Editing a nanobody against a sulfate transporter STAS domain

The target is the STAS domain of high affinity sulfate transporter 1 from Stylosanthes hamata.

Target sequence: QYPKAAQIPGMLIIRVDSAIYFSNSNYIKERILRWLIDEGAQRTESELPEIQHLITEMSPVPDIDTSGIHAFEELYKTLQKREVQLILANPGPVVIEKLHASKLTELIGEDKIFLTVADAVATY

Starting nanobody, numbered sequentially along the chain: QLQLVESGGGLVQAGGSMRLSCAASGSISKYLMGWHRQAPGKQRELVAAILGRIEYYDDSVKGRFTISRDNTKNTVYLQMNSLKVEDTAVYYCARLKSLSDGADYWGQGTQVTVSS

Predicted structure:
Amino acid sequence: QYPKAAQIPGMLIIRVDSAIYFSNSNYIKERILRWLIDEGAQRTESELPEIQHLITEMSPVPDIDTSGIHAFEELYKTLQKREVQLILANPGPVVIEKLHASKLTELIGEDKIFLTVADAVATY
Amino acid sequence: QLQLVESGGGLVQAGGSMRLSCAASGSISKYLMGWHRQAPGKQRELVAAILGRIEYYDDSVKGRFTISRDNTKNTVYLQMNSLKVEDTAVYYCARLKSLSDGADYWGQGTQVTVSS
């Protein structure tokens, strides 16, 4: 739906393709940051608008543990320093339940969690 | 056309600190800027990068090095603490294409030598 070749001005849409546990949470956070940095640099070279929203599509994520939540909290704080909003789209039922039980939904805001990527894109 | 000039290198004892500066001839505020280093006989490797306020570090320097920038002076800094002999290298400032794909512009480099 959002292949790597499609670019929406001001938005970066990425898909997380695995559960997010202690063993891979730092790797996933680092991979997301690398994509944000590289895409940001490419858009500057192409004179495109700066990225203002990072939308993480989470339907492929079957589960997340406390380390995964912490990694996303660290990601949120990093993005806030750069004035980029973190948006979560389409978390599955296990993941959404854990997000609501955690501090992450308080940090990001309930209005930054969307049922679909399309709803998130339409909002911003 | 962009010129990058490093300064601040030299000799330092292990455990010590050093700050590198990179003066740019033009605006760098929107670009991915970074530092690479090259030890004798090794490939040039990314050390740290900054885009806006987002910082990226190689695992070998996390917690010891800090990249920063002053956009009013068009200058990028690398604060290096707790230096180790393996940090000995020529350090290059660069405007990077990406974290993996090298740079559009390189400085001439500044030697950092860490003695035991």

All structures and binding effects described here are computed predictions, and none has been measured.

1. Q: What does R53G/S98K/D101G do to the starting nanobody? A: It is predicted to improve binding slightly, and the mutant becomes the working design. In CDR2, R53 lies against target K81 and hydrogen bonds to its backbone, whereas G53 uses its own backbone to bond to target R82. In CDR3, K98 rests on target D38 as the serine did, and position 101 has no lasting contact before or after. The gain cannot be assigned to any one edit.

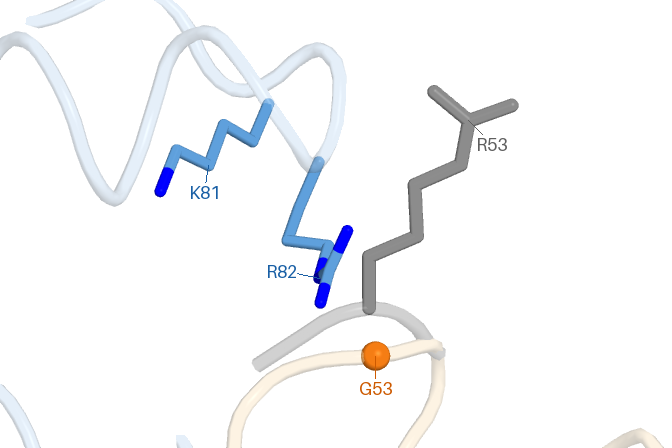
R53G is shown beside target K81 and R82, with the old side chain in gray, the new residue in orange and the target's residues in blue. These views use one predicted model apiece and draw its polar contacts as dashes; only those that persist from model to model count as bonds in the text.

2. Q: How does K30F in CDR1 fare? A: This edit is expected to hurt badly and is dropped. K30 hydrogen bonds to target T44 through its backbone, but with phenylalanine the nanobody has no reliable placement on the target. Phenylalanine has the same backbone groups, so that contact alone does not explain the loss.

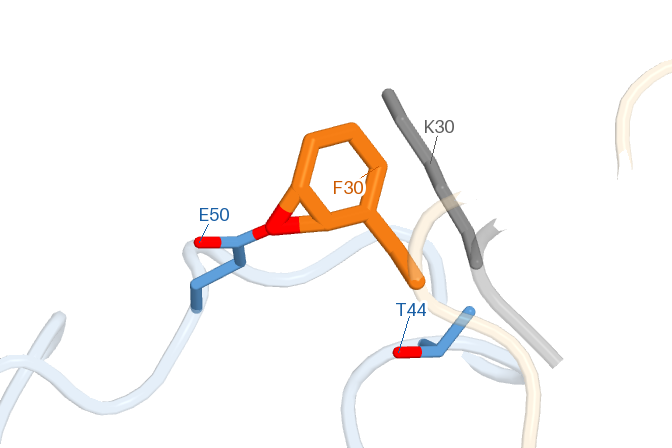
K30F is shown with target T44 and E50.

3. Q: What follows from I54L/Y56D/L96S? A: The modelled interface deteriorates sharply, so the working design stands. Beforehand, I54 nestles against target L36, I37 and R82, Y56 leans on target R34, and L96 makes no consistent contact. The mutant's binding position is uncertain. Trading an aromatic ring for a short carboxylate may remove useful packing on target R34, although the three edits are not separated here.

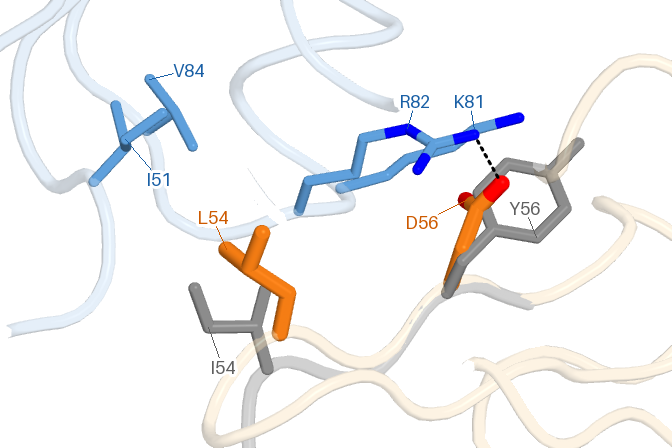
I54L and Y56D are shown with target I51, K81, R82 and V84, with the previous binder superimposed on the mutant's pose.

4. Q: What happens when K98S restores the original serine? A: The edit is predicted to be neutral, and K98 stays. Lysine sits against target D38, while serine only grazes it. Although their charges are opposite, the lysine and aspartate form no modelled salt bridge, and their contact seems to add little. This suggests that the first mutant's gain came from one or both glycines.

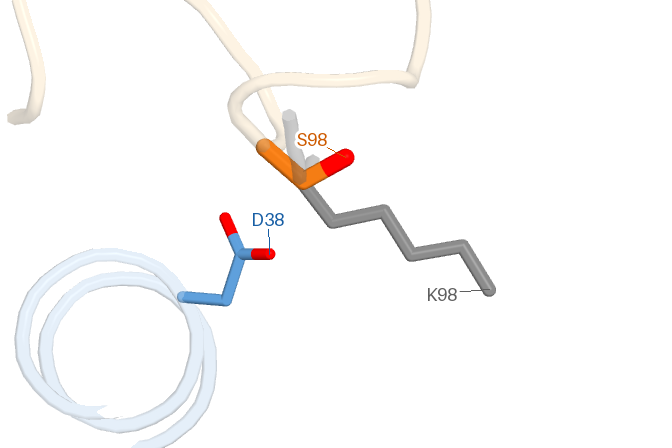
K98S is shown next to target D38.

5. Q: What is the effect of L32Y in CDR1? A: It is predicted to impair binding severely, and leucine is retained. L32 fits against target I37 and A41, a nonpolar patch spanning one helical turn. With tyrosine, no dependable complex emerges. The space probably suits a compact aliphatic side chain better than a long ring with a polar tip.

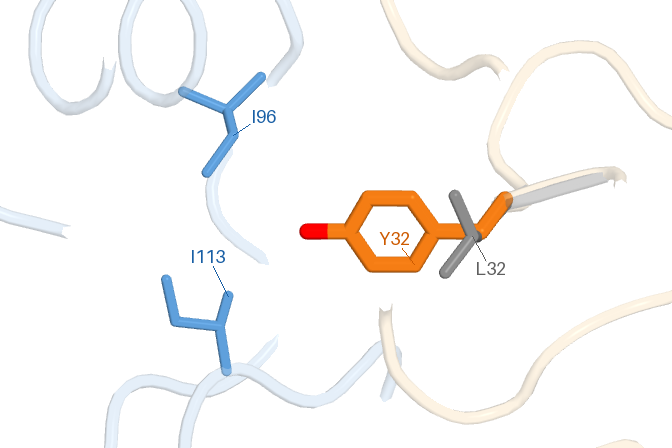
L32Y is shown with target I96 and I113, with the previous binder overlaid on the mutant's pose.

6. Q: How does I54L/E55I in CDR2 compare with the working design? A: The modelled interface improves, and both edits are carried forward. L54 keeps the isoleucine's contacts with target L36, I37 and R82. Position 55 goes from brushing target R82 to brushing target I37, and framework K62 loses its salt bridge to target E30. The contacts do not readily explain the gain, which could reflect the fit of leucine or the removal of a charge. Leucine's acceptance here also makes I54L an unlikely cause of the loss in mutant 3.

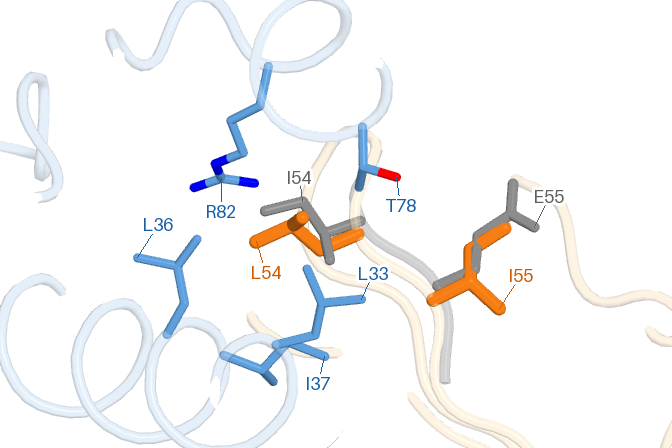
I54L and E55I are shown with target L33, L36, I37, T78 and R82.

7. Q: What comes of L54F/L99W/D104K? A: The combination is predicted to be strongly deleterious and is set aside. In the working design, L54 contacts target L36, I37 and R82, while L99 lies on target R34, I37 and D38 and makes a backbone hydrogen bond to that aspartate. D104 sits near the like charge of target E45. The mutant cannot be placed with confidence. Lysine should ease the repulsion, so crowding by one or both aromatic rings is a plausible but unproven cause.

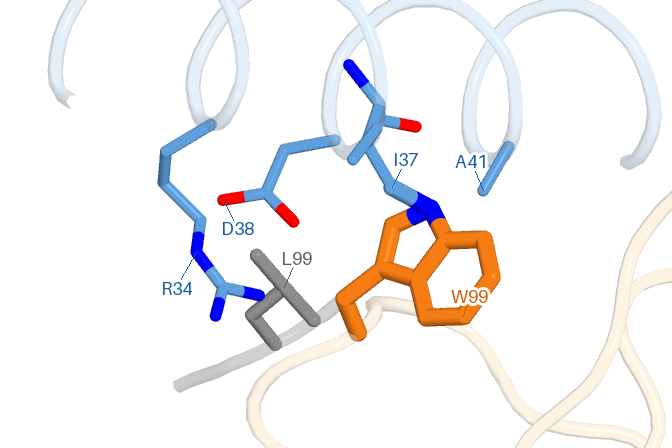
L99W is shown with target R34, I37, D38 and A41.

8. Q: What does L51D do in CDR2? A: Predicted binding is greatly impaired, and the edit is discarded. L51 covers target I37 and G40, whereas the aspartate mutant has no well-defined binding position. A glycine leaves a shallow hollow on a helix, and burying a carboxylate there would probably strip away its water without supplying a charged partner.

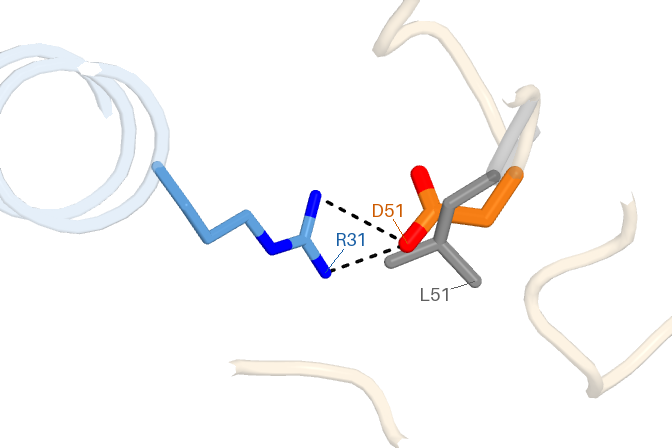
L51D is shown with target R31, with the previous binder superimposed on the mutant's pose.

9. Q: How does the design respond to G52R? A: The edit is expected to help a little and joins the working design. G52 only skims target R82. Arginine reaches target E50 in a loop, lying against it and forming a salt bridge, while its backbone hydrogen bonds to target R82. Binder G53 also picks up a backbone bond to that residue, though L54 loses contact with target L36. The new charge pair likely contributes to the small net gain.

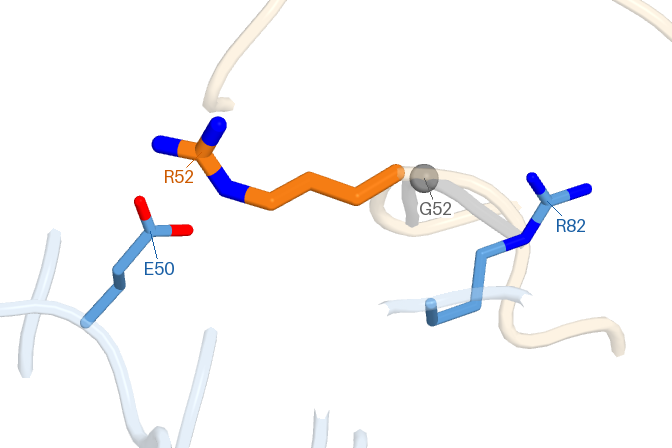
G52R is shown with target E50 and R82.

10. Q: What is the result of R95N/L99E in CDR3? A: The modelled interface deteriorates greatly, and neither edit is kept. R95 has no persistent contact in this working design, but L99 lies across target R34, I37 and D38, with a backbone hydrogen bond to the last. The mutant's placement is unreliable. Glutamate would put a negative charge beside both nonpolar I37 and acidic D38 of the target, making L99E the likelier cause, though it is not tested alone.

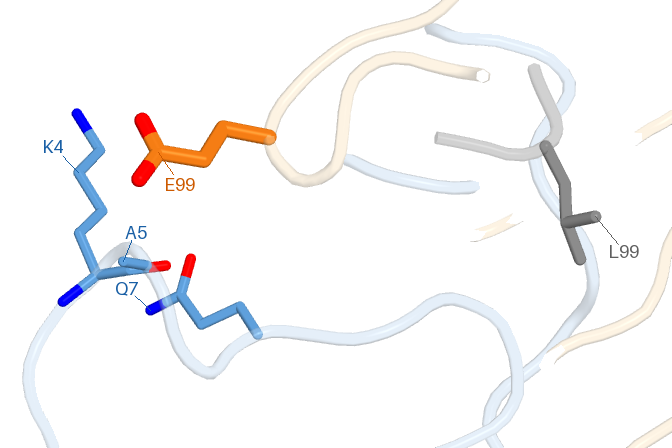
L99E is shown with target K4, A5 and Q7, with the previous binder overlaid on the mutant's pose.

11. Q: What happens with R52G/K98S? A: The pair is predicted to impair binding, so R52 and K98 remain. Glycine gives up the salt bridge to target E50, and the backbone bonds from binder positions 52 and 53 to target R82 disappear. S98 still meets target D38. Elsewhere, L54 regains target L36 and K62 pairs with target E30, while binder D59 brings a like charge near that glutamate. Since K98S alone was neutral, losing R52 probably accounts for the decline.

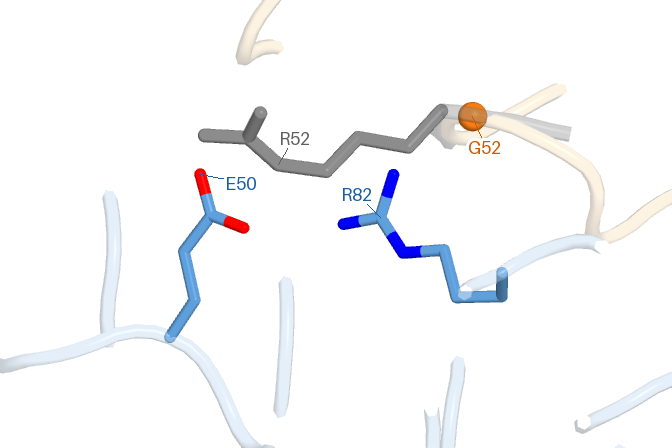
R52G is shown with target E50 and R82.

12. Q: How does G53W fare? A: It is expected to hurt severely, and glycine stays. G53 hydrogen bonds through its backbone to target R82, while the tryptophan mutant yields no trustworthy arrangement. The starting design accommodates arginine here, so glycine is not the only option. A broad, rigid ring may simply be too hard to fit beside the target.

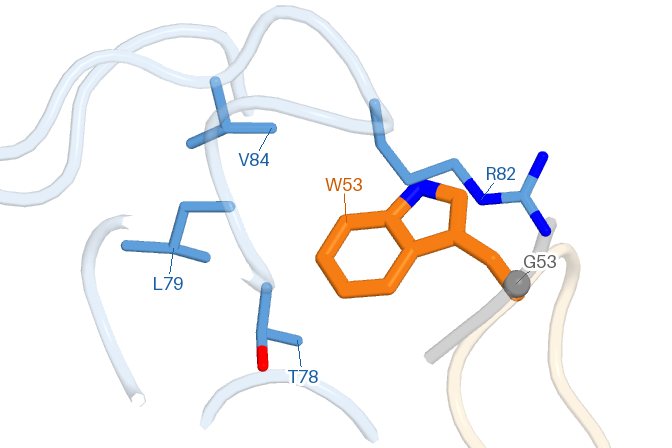
G53W is shown with target T78, L79, R82 and V84.

13. Q: What does R52E/Y56S/K97M do? A: This mutant is predicted to be highly deleterious and is not adopted. Before the edits, R52 pairs with target E50 and bonds to target R82, Y56 rests on target R34, and K97 lightly touches target A41 and Q42. Afterwards, the contacts are too uncertain to read. Charge reversal could repel target E50, and serine cannot supply the tyrosine's packing surface, but each edit's share is unknown.

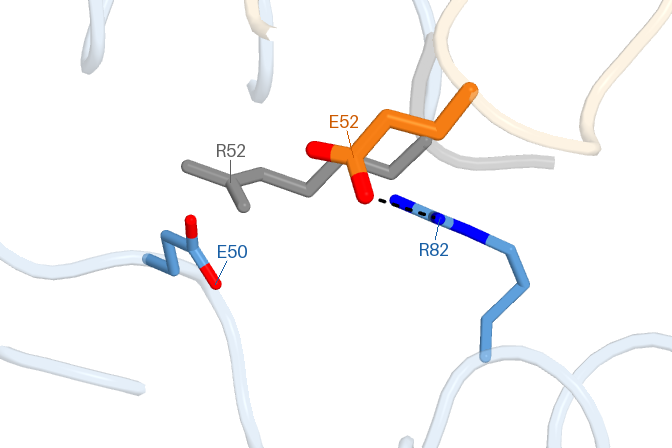
R52E is shown with target E50 and R82.

14. Q: What is the effect of I55T/A103P? A: The modelled interface improves slightly, and both edits pass into the working design. T55 just brushes target I37, as isoleucine did, and neither alanine nor proline at 103 holds a contact. The contacts therefore leave the gain unexplained. Proline might stiffen CDR3, or threonine might better suit a partly exposed site.

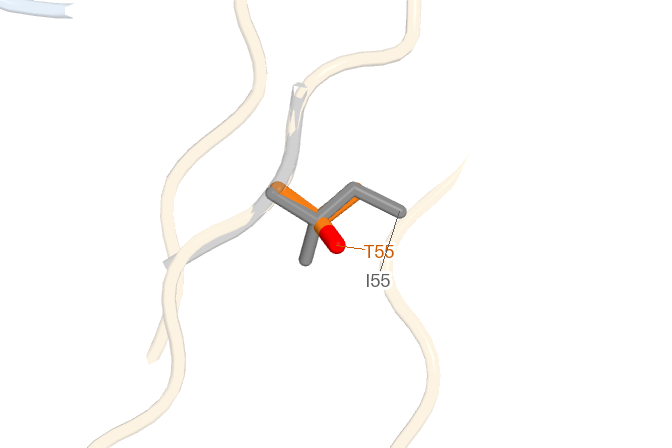
I55T is shown with no target residue close enough to be drawn.

15. Q: What follows from L51Y? A: The edit is predicted to be slightly beneficial and is kept. Tyrosine preserves the leucine's contacts with target I37 and G40, extends to target A41, and hydrogen bonds to target T44 and the backbone of target G40. Nearby, binder K30 exchanges its backbone bond to target T44 for packing, and Y31 gains contact with target E45. Unlike aspartate, tyrosine appears to keep the nonpolar patch covered while finding partners for its polar group.

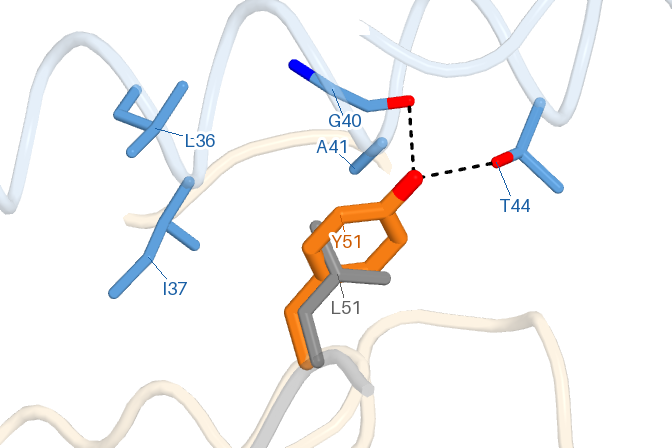
L51Y is shown with target L36, I37, G40, A41 and T44.

16. Q: How does D104L in CDR3 fare? A: It is predicted to improve binding and enters the working design. D104 holds a negative charge close to target E45, whereas leucine settles against that side chain. Binder K97 also gains packing on target Q42, while the salt bridge from K62 to target E30, which comes and goes between models, is lost. Replacing repulsion with an uncharged contact is the likely benefit.

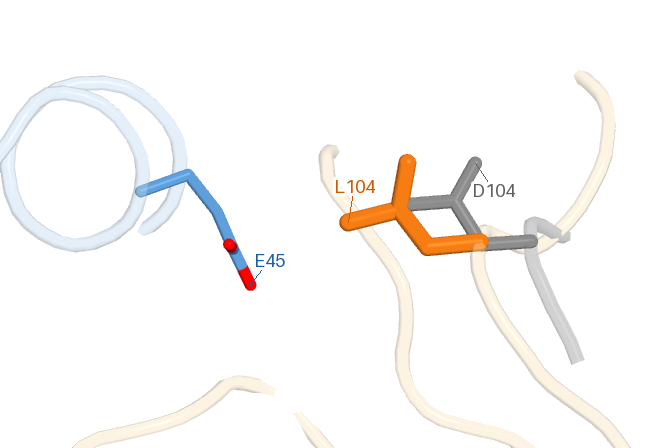
D104L is shown beside target E45.

Mutant 16 is the best design overall, with predicted binding greatly improved over the start. It carries L51Y/G52R/R53G/I54L/E55T/S98K/D101G/A103P/D104L.

Final sequence: QLQLVESGGGLVQAGGSMRLSCAASGSISKYLMGWHRQAPGKQRELVAAIYRGLTYYDDSVKGRFTISRDNTKNTVYLQMNSLKVEDTAVYYCARLKKLSGGPLYWGQGTQVTVSS

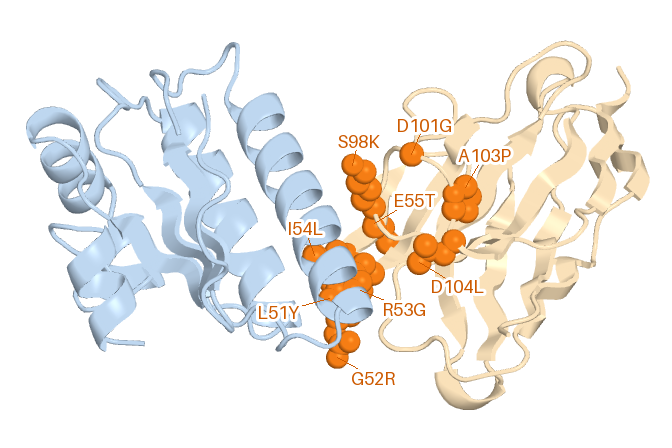
The whole final complex is shown with the target in pale blue, the binder in pale orange and the side chains that differ from the start as orange spheres.

The predictions favor a binder that covers the target helix around I37, G40 and A41 with nonpolar side chains of the appropriate size. Leucines at binder positions 32, 54 and 99 form this core, together with a tyrosine at 51 that adds hydrogen bonds. Around them, binder Y56 lies on target R34, and K30 and Y31 meet target T44.

At the acidic rim, the models prefer arginine at binder position 52 to pair with target E50, and uncharged leucine over aspartate at 104 beside target E45, which also forms a salt bridge with binder R95. Glycine suits position 53, while 98 accepts lysine or serine.

Single edits argue against phenylalanine at binder position 30, tyrosine at 32, aspartate at 51 and tryptophan at 53. With less certainty, because the edits come in groups, the predictions also disfavor large aromatics at 54 and 99, glutamate at 52 and 99, and small polar replacements for Y56.